Designing a minibinder for a DUF1643 domain-containing protein

The target is a DUF1643 domain-containing protein from Bacteroidota.

Target sequence: MELFNSITKTAVISDCKKYRYELSRVWDDTKPKVLFIMHNPSTADANDDDPTIRRCIGFARKWGYGGIYVGNLIPYRCTDPKELLSIPFDVAIGHPFSNTVHINKMADICSLHVLAYGNPAINICLLELFDDRWHYLKLTKAGNPGHPLYLKGDLTPKKLRS

Starting binder: MTLEEFEEVLDEIFEEFREEYLKENPPSEEEIAKIKESEVLAKAMFYGIAIPEFIKQGLTPEEAKEELRKYKEEYLEGLAEIVKQVR

A model of the two together, with the target as the first chain:
Amino acid sequence: MELFNSITKTAVISDCKKYRYELSRVWDDTKPKVLFIMHNPSTADANDDDPTIRRCIGFARKWGYGGIYVGNLIPYRCTDPKELLSIPFDVAIGHPFSNTVHINKMADICSLHVLAYGNPAINICLLELFDDRWHYLKLTKAGNPGHPLYLKGDLTPKKLRS
Amino acid sequence: MTLEEFEEVLDEIFEEFREEYLKENPPSEEEIAKIKESEVLAKAMFYGIAIPEFIKQGLTPEEAKEELRKYKEEYLEGLAEIVKQVR
Repeated sequence: MELFNSITKTAVISDCKKYRYELSRVWDDTKPKVLFIMHNPSTADANDDDPTIRRCIGFARKWGYGGIYVGNLIPYRCTDPKELLSIPFDVAIGHPFSNTVHINKMADICSLHVLAYGNPAINICLLELFDDRWHYLKLTKAGNPGHPLYLKGDLTPKKLRS
Repeated sequence: MTLEEFEEVLDEIFEEFREEYLKENPPSEEEIAKIKESEVLAKAMFYGIAIPEFIKQGLTPEEAKEELRKYKEEYLEGLAEIVKQVR
């Protein structure tokens, strides 16, 4: 049991509050950090950890890392990804290249890069777009990097290309 | 529009945007590598959102290109920020 558990929490959320570009949880700034890329952010704010964030923290601690950064393919905040298909396209996609700039900043901070975005709305394989610095924990049956929430806690990152 | 046609459209548009940036901003090899890395993330995002919508609307490849060109200025601004990260 830890006698002391201090985690520095940050997030970068748009002024309109519809988009989250960054989220971080750092408990040991002297250790390397892990970037997780998920599909889209939940509506939970920077101060509360949802079950997914808690799972990512658990993985990173087990692997010996000092923090996590979280990015998303789509920065629009919603609990159900199917909502993205029911709102105007320009709202769902937002400012896509600002999101890319934020993710690249976090990737430079982190030494481990993990894809965890699940199955996209159509069944396409996005992994072919990513280079050999990226990792995953487990592939879905459709061949996409699985979302961390329901994965076994003893998984370790695997390189996308060995 | 088919999925294969969309993939071609996306590749052509990102190449078009990148070429416009490079005309005015001759890059180092490090900057080119960073630009290519950033395009992977942007492409993944458009695959996740744009493909279902463009297919639902029945867009032709040319109509899809016109929709994507609306993001050109954002792309160029994003590239300028990405290149600053390698200084």

Every structure and outcome here comes from a prediction model, and binding has not been measured.

1. What do K56->I and Y71->D do together? By the model, they make the binder less likely to bind, so the starting design stays. I56 finds a new contact with target I122, but the ring of Y71 lies against target F89, I93, P96 and F97, and aspartate reaches only the last two. Putting a short, charged side chain on that greasy surface probably costs more than I56 adds.

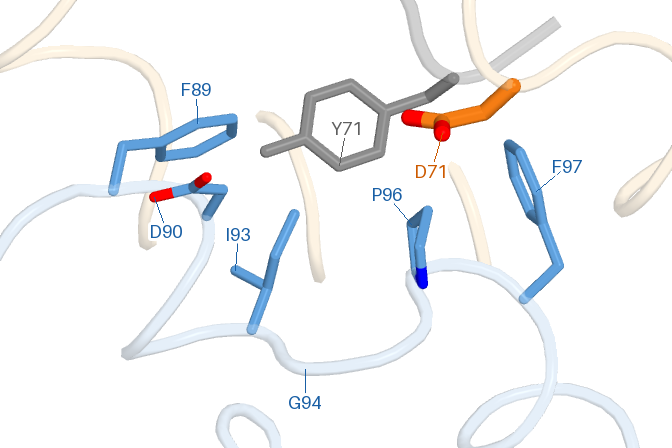
Y71->D near target F89, I93, P96 and F97, with the old side chain in gray, the new one in orange and target residues in blue. Throughout, dashed lines are the polar contacts of just the one model drawn; a bond that most other predictions lack is treated as absent in the text.

2. How does the binder respond to E37->W and M45->V? It is predicted to be about as likely to bind, and neither mutation is kept. W37 gives up a salt bridge to target R133, but rests against target F130, R133 and W134 and hydrogen-bonds to N104. The shorter V45 keeps target I93 and P96 while losing L73. Gains and losses may cancel.

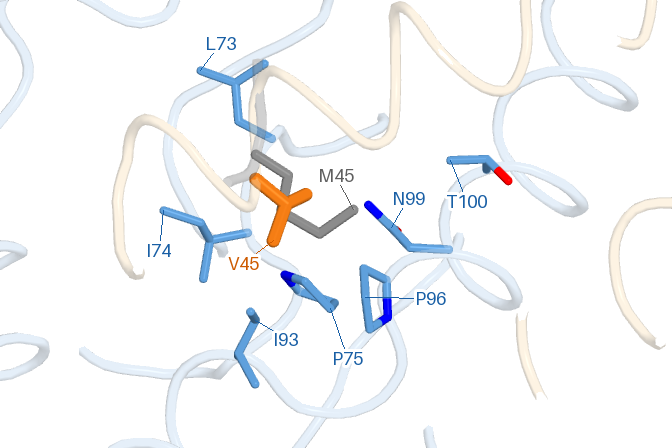
M45->V beside target L73, I93 and P96.

3. Does K84->R make a difference? The modelled likelihood of binding hardly moves, and the lysine stays. Neither side chain makes lasting contact with the target, and both are positive, so there is little for the interface to notice.

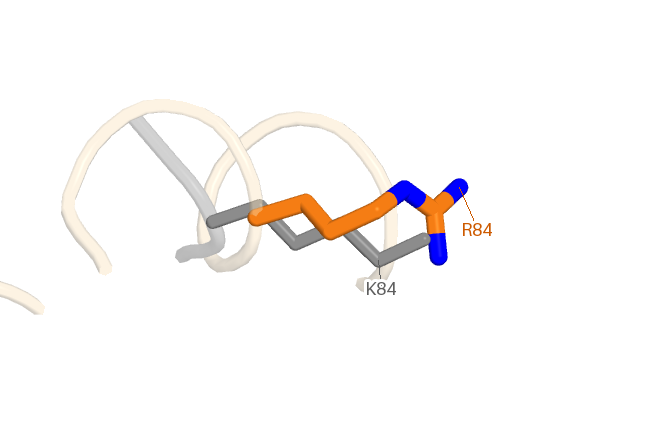
K84->R, with no target residue near enough to draw.

4. What about G48->I, in the binder's second helix? The model rates this version more likely to bind, and it becomes the best design so far. Glycine has no side chain to offer, whereas isoleucine reaches target H39, L73, I74 and L126. It appears to fill a vacant, mostly hydrophobic pocket. Binder M45 adjusts too, trading target L73 for I74 and P75.

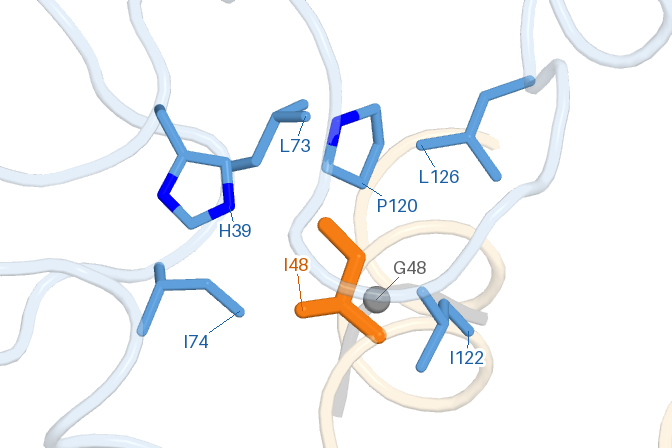
G48->I among target H39, L73, I74 and L126.

5. How do E74->H and Y75->M fare in the third helix? Binding becomes less likely, by the model, and both are dropped. E74 hydrogen-bonds to target S98 and to the backbone of F97 and S98, bonds that histidine does not make. M75 still touches target F97, but binder F14 and F46 both lose hold of that ring. Either mutation could be responsible.

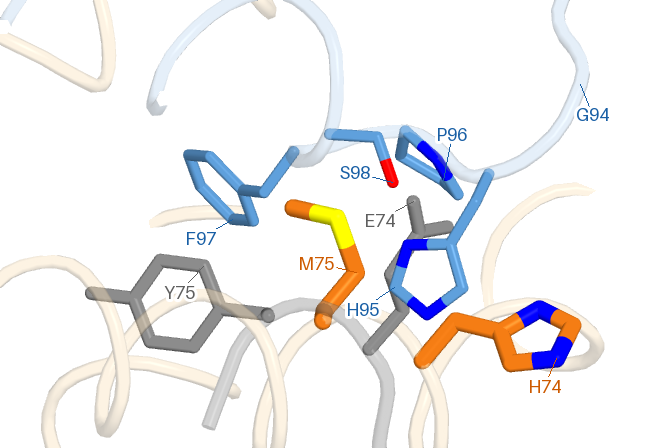
E74->H and Y75->M next to target H95, P96, F97 and S98.

6. What happens with F46->Q alone? The binder is far less likely to bind, the model says, so phenylalanine stays. Its ring sits against target I93, P96 and F97, while glutamine loses these and only grazes F89. A polar amide is a poor substitute on such a nonpolar surface, and this single mutation points to F46 as an anchor.

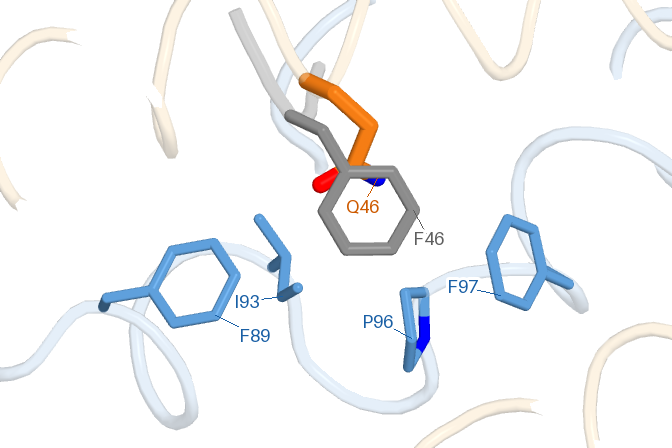
F46->Q facing target F89, I93, P96 and F97.

7. Does S38->A matter? The predicted chance of binding is essentially unchanged, and the mutation is set aside. Serine only brushes target T100 and N104, and alanine still brushes T100. The hydroxyl seems to contribute little at this stage.

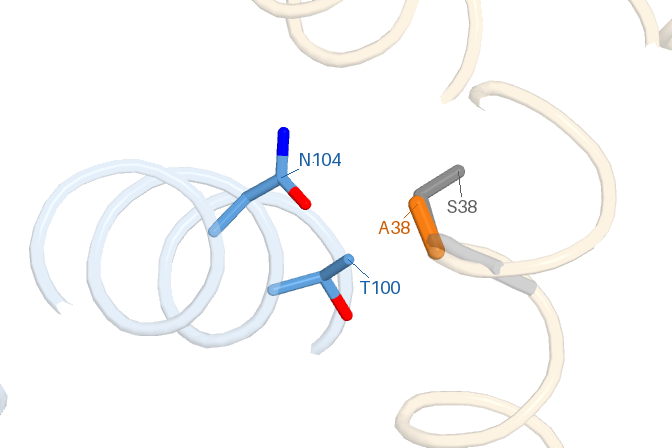
S38->A near target T100 and N104.

8. What comes of Y71->G with Y75->P? By the model, the pair leaves the binder much less likely to bind, and it is discarded. Glycine gives up the tyrosine's contacts with target F89, I93 and P96. P75 still meets target F97, but binder F46 no longer does, and the salt bridges to target D108 and R133 disappear. Glycine and proline both tend to destabilize helices, which may explain why the losses spread.

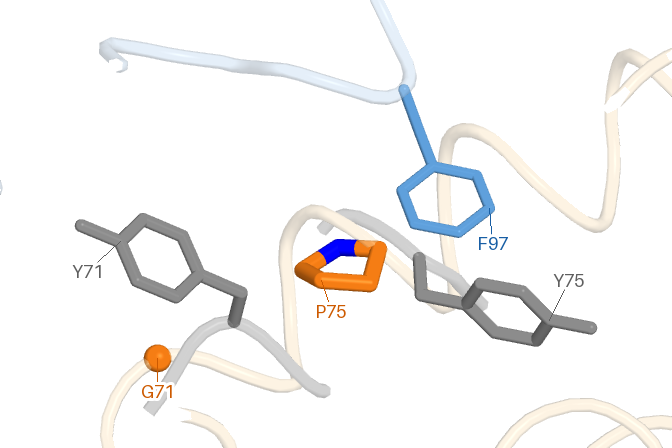
Y71->G and Y75->P with target F97, the old binder superimposed on the new pose.

9. What does the added hydroxyl of F54->Y do? It makes the design less likely to bind, according to the model, so F54 remains. Both rings touch target F89, and the only contact lost is elsewhere, between binder L3 and target I124. The contacts do not clearly explain this result.

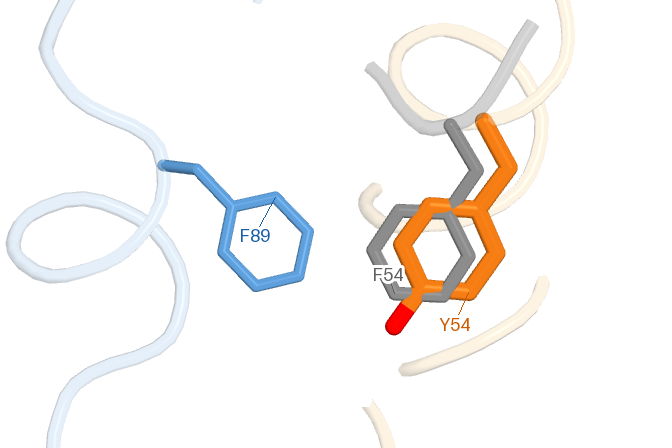
F54->Y beside target F89.

10. What if E74->H is paired with E81->R? The model finds this design about as likely to bind as the best design so far, and neither mutation carries forward. H74 again loses the glutamate's hydrogen bonds, but R81 now bonds to target S98 while staying against V101. Arginine may be compensating, or Y75->M may have been the costlier mutation in round 5.

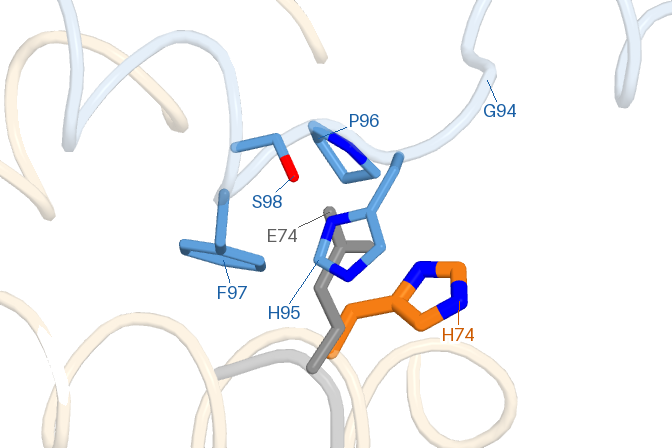
E74->H alongside target H95, P96, F97 and S98.

11. How does E37->K combine with Y75->V? The result is far less likely to bind, by the model, and is not kept. K37 swaps the salt bridge with target R133 for one with D131, which looks like a fair exchange. V75 still touches target F97, yet binder F46 and E74 lose contacts with that residue, as in round 5. This suggests that Y75 helps organize its neighbours, though the lysine may share the blame.

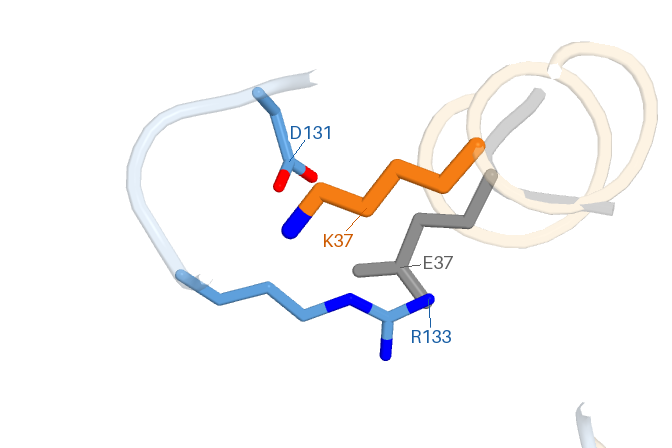
E37->K near target D131 and R133.

12. Do F14->W and I49->L change the picture? The computed likelihood of binding stays about level, so both are left behind. W14 meets target F97 just as phenylalanine does, and L49 keeps target I74, F89, A92 and I93, losing only L84. These swaps preserve hydrophobic character, which is probably why they are tolerated.

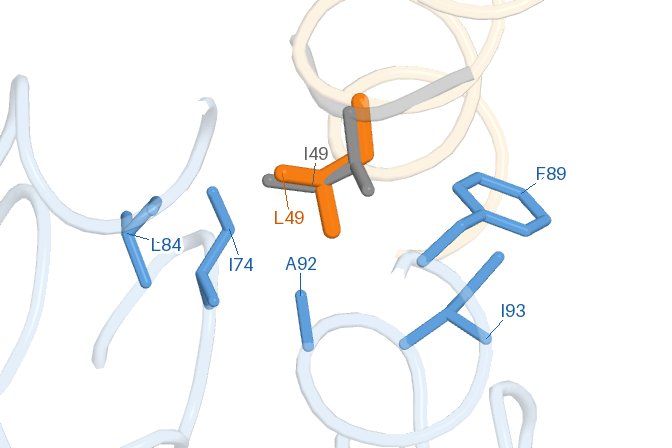
I49->L among target I74, L84, F89, A92 and I93.

13. What is the effect of E53->K and I82->L? Together they make the binder more likely to bind, by the model, giving a new best design so far. K53 keeps the contact with target F89 and adds hydrogen bonds to the backbone of target L84, L85 and I87. Lysine can donate to backbone carbonyls at the end of a helix, which glutamate cannot. L82 extends from target V101 to N104, so both mutations may contribute.

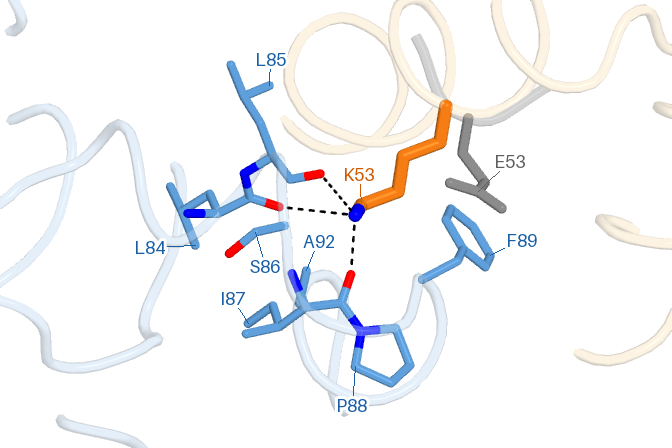
E53->K beside target L84, L85, I87 and F89.

14. Where do E7->K and E37->Q lead? They lead to a design the model considers more likely to bind, and both carry forward. E7 has no lasting partner, while K7 forms a salt bridge with target E128. Q37 replaces the salt bridge to target R133 with hydrogen bonds to R133 and N104. Each plausibly suits its polar surroundings, but their effects cannot be separated.

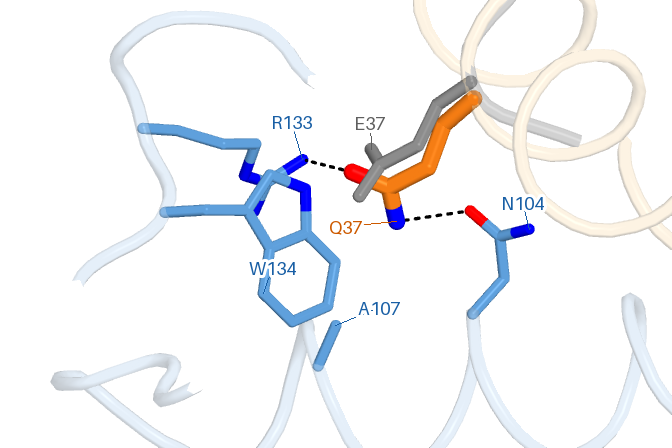
E37->Q next to target N104 and R133.

15. And Y47->R with E74->Q? The modelled binder is less likely to bind, so both are rejected. R47 gains a salt bridge to target E128 and a hydrogen bond to the backbone of C125, but loses the tyrosine's contact with I124. Q74 keeps only target H95, giving up P96 and the backbone bonds to F97 and S98. Binder F46 also slips off target F97. The new polar contacts apparently do not cover these losses.

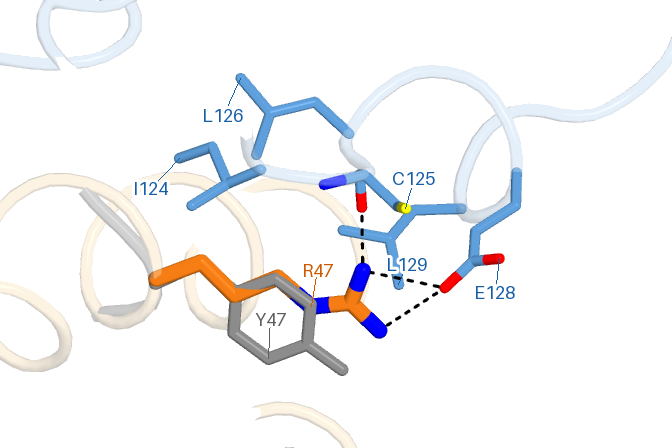
Y47->R near target I124, C125, L126, E128 and L129.

The best design overall comes from round 14 and carries E7->K, E37->Q, G48->I, E53->K and I82->L. By the model, it is far more likely to bind than the starting design, and its interface is predicted with confidence.

Final binder: MTLEEFKEVLDEIFEEFREEYLKENPPSEEEIAKIKQSEVLAKAMFYIIAIPKFIKQGLTPEEAKEELRKYKEEYLEGLAELVKQVR

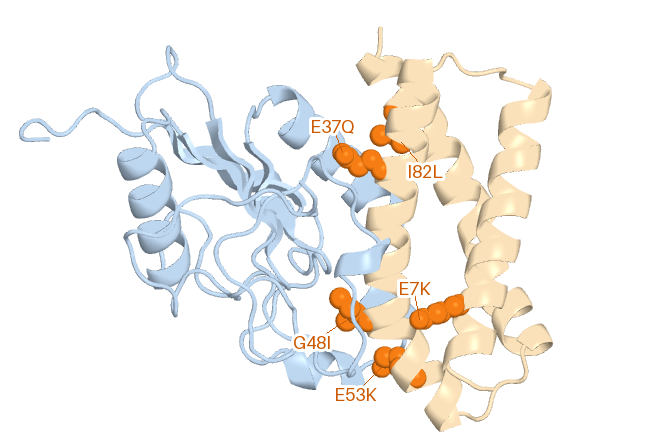
The final complex, with the target in pale blue, the binder in pale orange and the side chains that differ from the start as orange spheres.

So what does this target want? The predictions favor a hydrophobic core on the binder's second helix. The clearest evidence is for F46, an aromatic ring against target F89, I93, P96 and F97, and for I48, a branched side chain in the pocket by target L73, I74 and L126. M45, Y47 and I49 extend this surface. On the third helix, the predictions favor keeping Y71 and Y75 over the same patch as F46, with E74 bonding to the target backbone, although these were only changed in pairs.

Around the core, the favored design has lysine at 53 for the target backbone at L84, L85 and I87, lysine at 7 for target E128, glutamine at 37 for target N104 and R133, and leucine at 82 against target V101 and N104. These gains also came in pairs.

The predictions argue against replacing the core aromatics with polar or small side chains, putting glycine and proline into the third helix, or adding a hydroxyl at 54. Above all, they favor keeping target F97 covered: every design in which binder F46 loses that contact is predicted to be less likely to bind.